# Designing a minibinder against a cupin domain

The starting design was a helical minibinder of 83 residues, set against a cupin domain-containing protein from Nitrobacteraceae.

Target sequence: MSVVRDNAEPLAIVFEDDGLVPNNILPFLVYQAAVKLDSRQPEETIERLFEANGWGGTWRNGVFDYLHYHATVHEVLGVARGSARVRFGGDHGQELEIKAGDVAILPAGTGHQRIKASADFCVIGAYPPGAKMEVTRATPENHAKALKTIPNVARPPADPVTGKNGALMPLWR

Starting design: RSRRSVIQNFLQYFNQFVRNLYYDKLREVFRSGGIRRRSDEELERILFELLDELERDHPDEAEQLFDFFGDDEDAQELLRRRR

This is the structural model for those sequences.
């Protein structure tokens, strides 16, 4: 039985460049309650799902409490445990409540910052193949550098949740 | 910001961006409940050992880490204790 809810579709939000956080013309995507988590090993459920869809380099963590983005990689965050309020897209973006079973997919340059989290909050992060890892604080100098890098970040091979024919593919064309 | 929170921000950086370099140690620290069960002193010692190894073995990655935390006063205070 698939670990993904039948007919899972993401919400898509385009965050505009605000002069400090570049964001991306590609939409930020969030699947709400899309993963049927194993109550004992929810982390492994998400790790296997992402890896099966070609997203690797997995880690388990929270989300940093200061504003940051990644200029060189697209990132997926799957919530394995607990909940958090996270601001996506920088100061003019959106605060979203994310909880176990949710998946957020961040195009390169997407600002994010944890505002609050439950004590057990845990996300699984992953990246497309060939990712060059970095993390960037939102400054004018970093913004200028990021504008040269973000357009060159390759599209992923598949939607990390719904696969090769998943919603990310047409949305990130 | 508390000393523990600052230590956890650094350990989170290791776990996200240099995890492959220190897989075995980071896996143990970030097991469910691993952070919560450890004292501030234990976590600080783990962090300082990782920073020493990173500077010695991977200086470019260390520079990126220090740049990321460069204008965080609480992070700089923690790093001063390291010396």
């Amino acid at each position: 039985m698939s670990v993904v809810r039948d007919n899972a579709e993401p919400l898509a939000i385009v965050f505009e460049d605000d002069g400090l956080v570049p964001n991306n013309i590609l939409p930020f995507l969030v699947y709400q309650a899309a993963v049927k988590l194993d109550s004992r090993q929810p982390e492994e459920t998400i790790e296997r799902l992402f890896e099966a869809n070609g997203w690797g380099g997995t880690w388990r963590n929270g989300v940093f409490d200061y504003l940051h983005y990644h200029a060189t990689v697209h990132e997926v965050l799957g919530v394995a445990r607990g909940s958090a309020r996270v601001r996506f897209g920088g100061d003019h973006g959106q605060e979203l409540e994310i909880k176990a079973g949710d998946v957020a997919i961040l195009p390169a340059g997407t600002g994010h910052q944890r505002i609050k989290a439950s004590a057990d909050f845990c996300v699984i992060g992953a990246y497309p193949p060939g990712a060059k890892m970095e993390v960037t604080r939102a400054t004018p100098e970093n913004h200028a550098k990021a504008l040269k890098t973000i357009p060159n970040v390759a599209r992923p091979p598949a939607d990390p949740v719904t696969g090769k024919n998943g919603a990310l593919m047409p949305l990130w064309r | 910001r508390s000393r523990r929170s600052v230590i956890q921000n650094f350990l989170q950086y290791f776990n996200q961006f240099v995890r492959n370099l220190y897989y075995d140690k980071l896996r143990e620290v970030f097991r469910s409940g691993g952070i919560r069960r450890r004292s501030d002193e234990e976590l600080e010692r783990i962090l300082f050992e990782l920073l020493d190894e990173l500077e010695r073995d991977h200086p470019d990655e260390a520079e990126q880490l220090f740049d990321f935390f460069g204008d965080d006063e609480d992070a700089q205070e923690l790093l001063r204790r390291r010396r």

The binder lay mainly across target loops, one running from W59 to H70 and another from M133 to R137. Its first helix supplied Q12, Y13, N15, Q16, F17 and F30 to the interface. Its third helix added F68, and nearby D71 formed a salt bridge with target R137.

All structures and binding outcomes here came from computational prediction, and none was measured experimentally. Each candidate was made from the best design so far, called the working design, and compared with it.

## The aromatic side chains

The first candidate, F68->V, ranked far lower than the start. Binder F68 had rested against target F64, Y66, V135 and R137, with a backbone hydrogen bond to R137. With valine, the binder could not be placed reliably. The ring bridged both target loops, a span probably beyond a short, branched side chain.

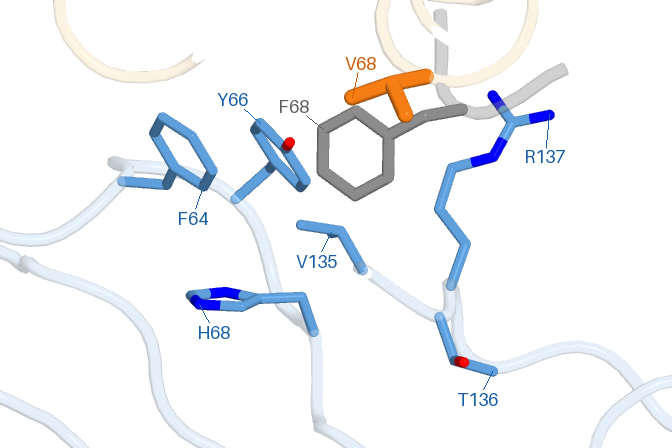
F68->V beside target F64, Y66, V135 and R137, with the old side chain gray, the new one orange and target residues blue. Only one of the repeated predictions is pictured each time, with dashes for its possible hydrogen bonds; the text follows the consensus of the predictions, so the two can differ.

Y13->V was predicted to weaken binding greatly. Binder Y13 had leaned on target V135, and without it no dependable pose emerged. Valine may have lacked the reach, and it also suits helices poorly.

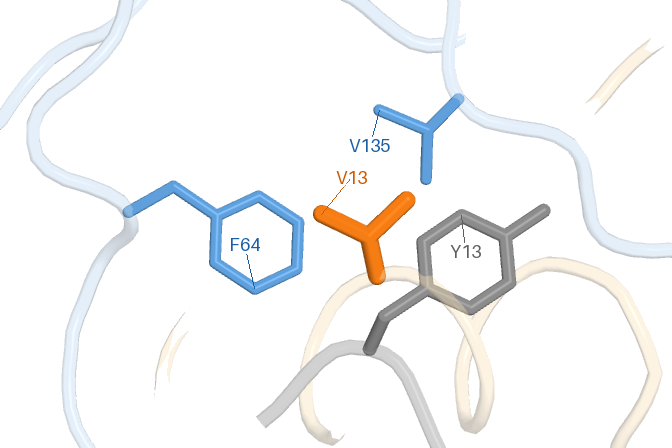
Y13->V near target F64 and V135.

F17->I ranked far higher and became the working design. Binder F17 had touched target F64, H70 and the stretch M133, E134 and V135, whereas isoleucine kept only that stretch. Elsewhere, binder R1 settled against target Y66, and binder Q16 gained a hydrogen bond to target Y127, although binder Q12 stopped packing on target N61. The ring may have been too bulky to let its neighbors seat well.

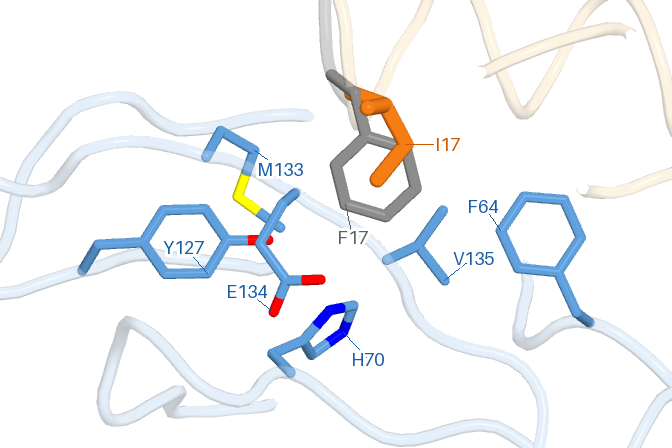
F17->I among target F64, H70, Y127, M133, E134 and V135.

Pairing the reversal I17->F with S32->V was expected to hurt considerably. The restored ring reached target F64 and H70 again, while binder R1 left target Y66 and binder Q16 lost hydrogen bonds to target E75 and Y127. Binder S32 had only grazed the target, and valine made no lasting contact. Given the previous result, the ring was the likelier cause, and I17 stayed.

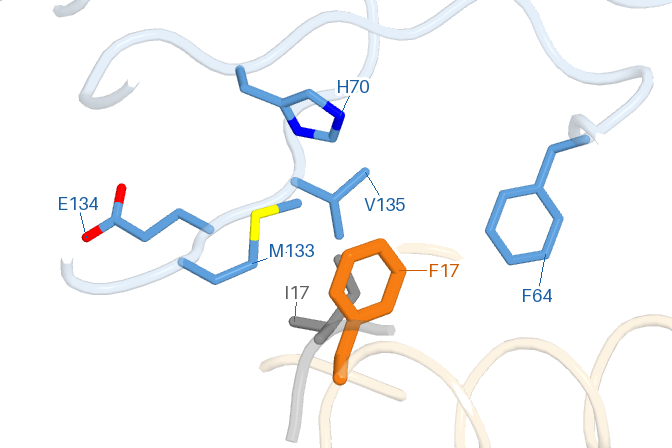
I17->F beside target F64, H70, M133, E134 and V135.

## The middle of the first helix

Q12->M was predicted to strengthen binding and was carried forward. Binder Q12 had packed against target W59 and F64, hydrogen bonding to N61 and the backbone of G62. Methionine instead lay along target G62, V63 and F64, a largely nonpolar surface that plausibly suited its flexible, greasy chain. Binder Q16 took over the bond to the G62 backbone, giving up target E75 and Y127.

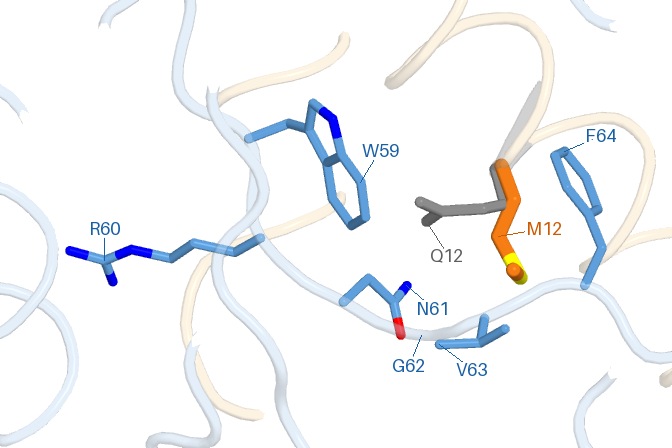
Q12->M along the target loop from W59 to F64.

V18->L left the ranking essentially unchanged and was not kept. Neither side chain held a steady contact with the target.

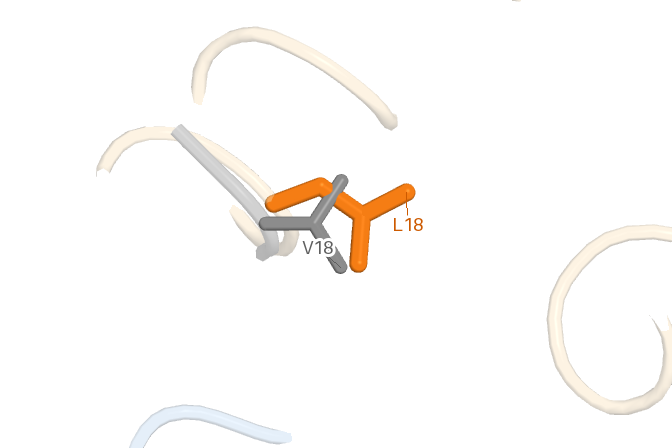
V18->L, with no target residue close enough to draw.

With Q16->L, predicted binding diminished sharply. Binder Q16 had combined packing on target W59 with its hydrogen bond to the G62 backbone. Leucine kept W59 and added target F64 and M133, but its side chain cannot hydrogen bond. The extra nonpolar contact apparently did not make up for the missing amide.

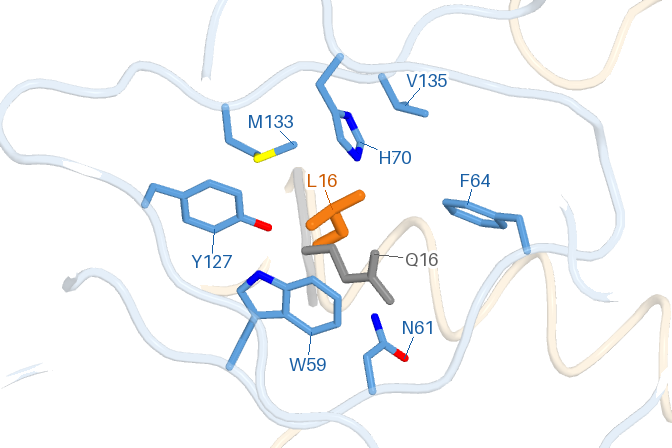
Q16->L among target W59, F64 and M133.

The next candidate combined V18->L with N20->P and ranked higher, so both swaps entered the working design. Neither position had steady target contact before or after, leaving the gain unexplained by contacts. Since leucine alone had been neutral, proline was implicated, by itself or together with leucine. It may have altered the shape of the first helix.

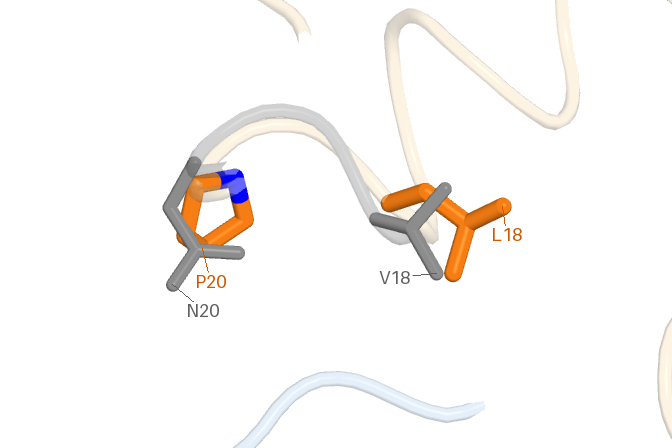
V18->L and N20->P, with no target residue within drawing range.

## Around target F64 and Y66

Y13->V, tried on this new background, ranked far lower. Binder Y13 now touched target F64 as well as V135, and valine again left the complex without a reliable pose. The intervening changes had evidently not made tyrosine dispensable.

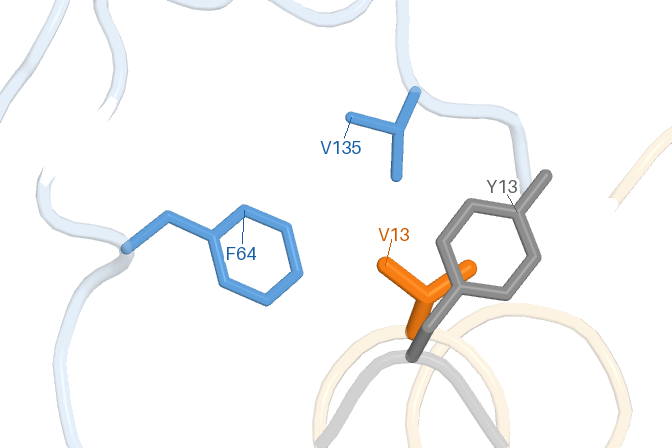
Y13->V next to target F64 and V135.

Q16->F was expected to hurt binding severely. Glutamine's contacts with target W59 and G62 gave way to an uncertain placement of the whole binder. Like leucine, phenylalanine lacks a hydrogen-bonding group, and its ring may also have crowded the site.

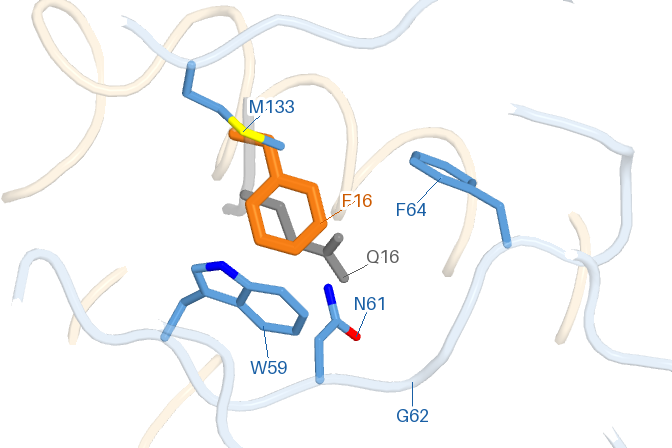
Q16->F near target W59, G62, F64 and M133.

A large weakening of binding was predicted for F68->Y. Tyrosine preserved the contacts with target F64, Y66, V135 and R137, including the backbone hydrogen bond, so these did not explain the drop. However, binder R1 and N9 both stopped packing on target Y66. The added hydroxyl may have disturbed a close fit, suggesting that this site needed a ring and had little tolerance for a polar tip.

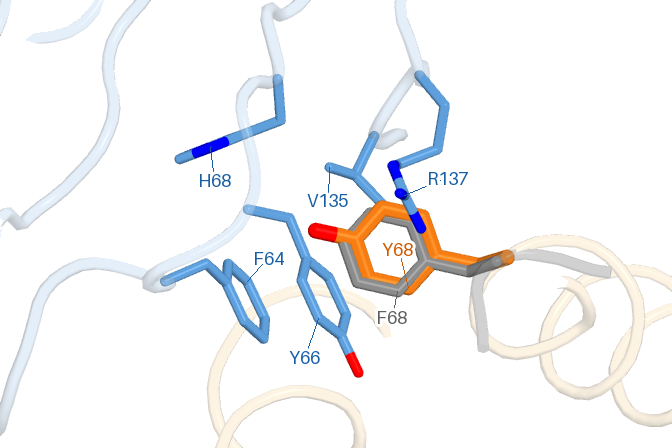
F68->Y among target F64, Y66, H68, V135 and R137.

The candidate carrying N9->W and I17->M ranked much lower. Binder N9 had hydrogen bonded to target D65 and packed on Y66, while tryptophan spread over target V63, F64, D65 and R114. Methionine kept isoleucine's partners and added target H70, as phenylalanine had done. Either the lost polar bond or the longer reach at position 17 could have been responsible.

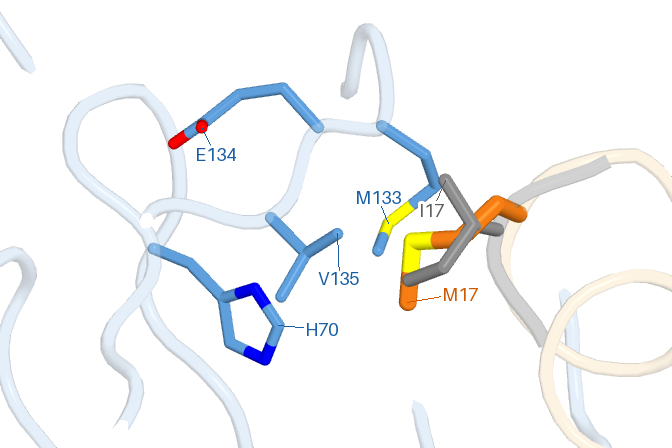
I17->M beside target H70, M133, E134 and V135.

## The flanks and the target's T58 to F64 loop

Together, R1->Q and R19->K were predicted to diminish binding. Binder R1 had formed a salt bridge and a backbone hydrogen bond with target D65 while lying against Y66. Neutral glutamine only brushed them. At position 19, lysine retained arginine's packing and backbone hydrogen bond at target T58 but lost W59. Both swaps removed contacts, so neither could be blamed alone.

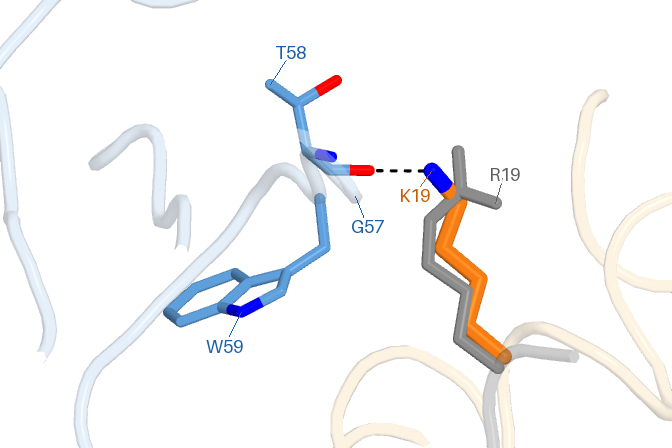
R19->K near target G57, T58 and W59.

F30->N ranked far below the working design. Binder F30 had packed against target N61, and asparagine held no lasting contact. The losses spread, with binder R1 leaving target Y66, Q16 losing its bond to target G62, and R19 no longer packing on target T58. The ring may have helped brace the binder in position.

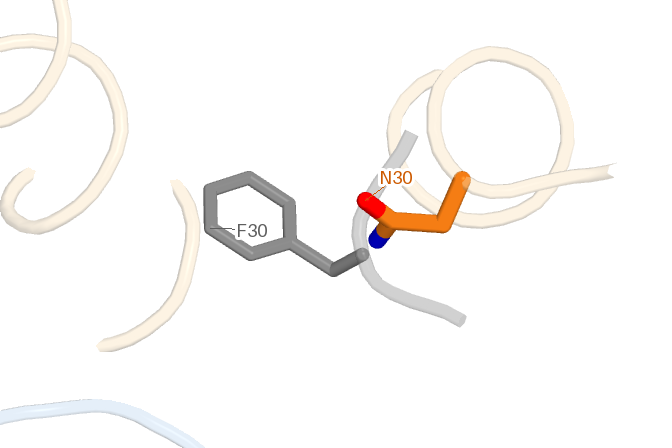
F30->N, with the old binder overlaid on the new pose and no target residue near enough to draw.

Y13->M with R19->K was expected to hurt substantially. Methionine still reached target F64 and V135. Lysine kept the hydrogen bond to the target T58 backbone and the contact with W59, but no longer packed on T58. Binder Q16 also lost its bond to target G62, and binder F30 left target N61. The result fit a need for a ring at position 13, though lysine's share could not be separated.

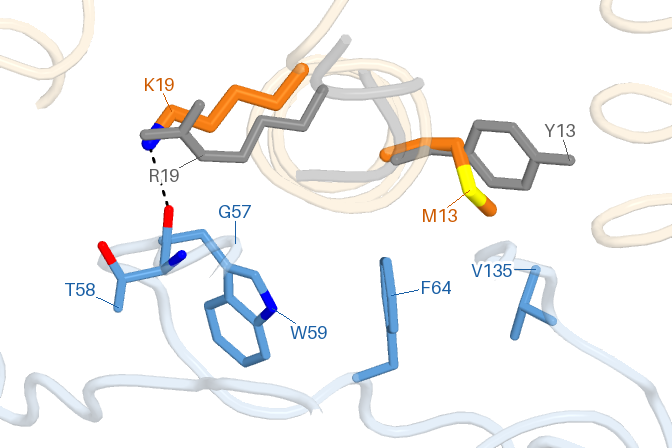
R19->K and Y13->M with target T58, W59, F64 and V135.

Reverting with M12->Q made no appreciable difference to the ranking, and methionine stayed. Glutamine regained target W59 and its hydrogen bond to N61, while binder Q16 switched from target G62 back to E75 and Y127. The two arrangements seemed comparable on this background, so methionine's earlier advantage may have depended on context.

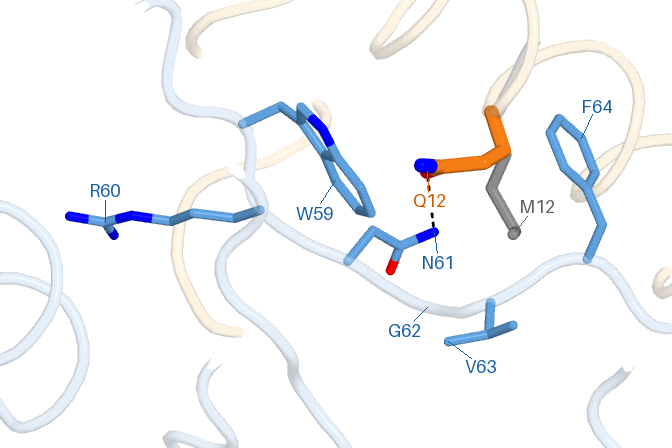
M12->Q along target W59, N61, G62, V63 and F64.

R19->A was predicted to weaken binding. Alanine gave up arginine's packing on target T58 and W59 and its hydrogen bond to the T58 backbone. A new contact between binder I17 and target F64 did not compensate, which suggested that the long, polar side chain was useful at this edge.

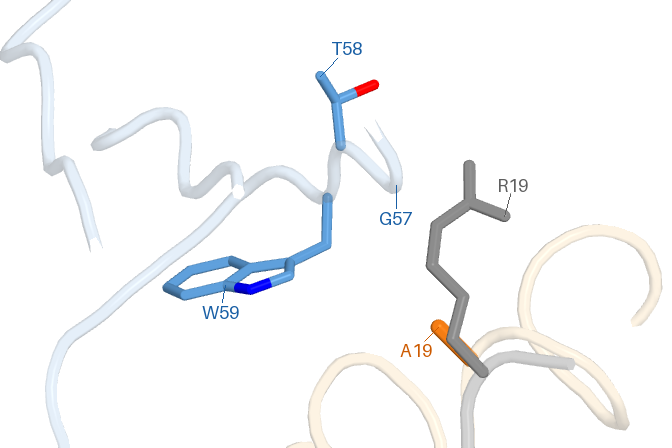
R19->A near target G57, T58 and W59.

## What this target wants from a binder

The best design overall carried Q12->M, F17->I, V18->L and N20->P. It ranked far higher than the start, and its interface was predicted with confidence.

Final design: RSRRSVIQNFLMYFNQILRPLYYDKLREVFRSGGIRRRSDEELERILFELLDELERDHPDEAEQLFDFFGDDEDAQELLRRRR

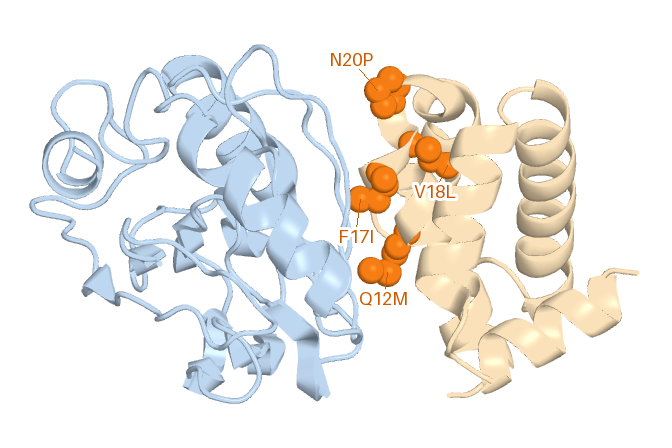
The final complex, with the target pale blue, the binder pale orange and side chains that differ from the start as orange spheres.

The predictions favored aromatic anchors on the binder: F68 between target F64, Y66, V135 and R137, Y13 over target F64 and V135, and F30 against target N61. Position 17 did best with compact isoleucine along target M133 to V135. Position 12 accepted methionine or glutamine, while position 16 preferred glutamine, which could hydrogen bond in either arrangement.

Around this core, the predictions favored binder R19 at target T58 and W59. Keeping binder R1 and N9 near target D65 and Y66 also looked prudent, although they were changed only in paired swaps. Binder N15, F69, D71 and D72 made contacts but went untested. Away from the interface, P20 alongside L18 was expected to help.

The predictions argued against shrinking the anchors, adding a hydroxyl at 68, placing a ring at 17 or making 16 nonpolar. Touching more of the target was not in itself a sign of stronger predicted binding.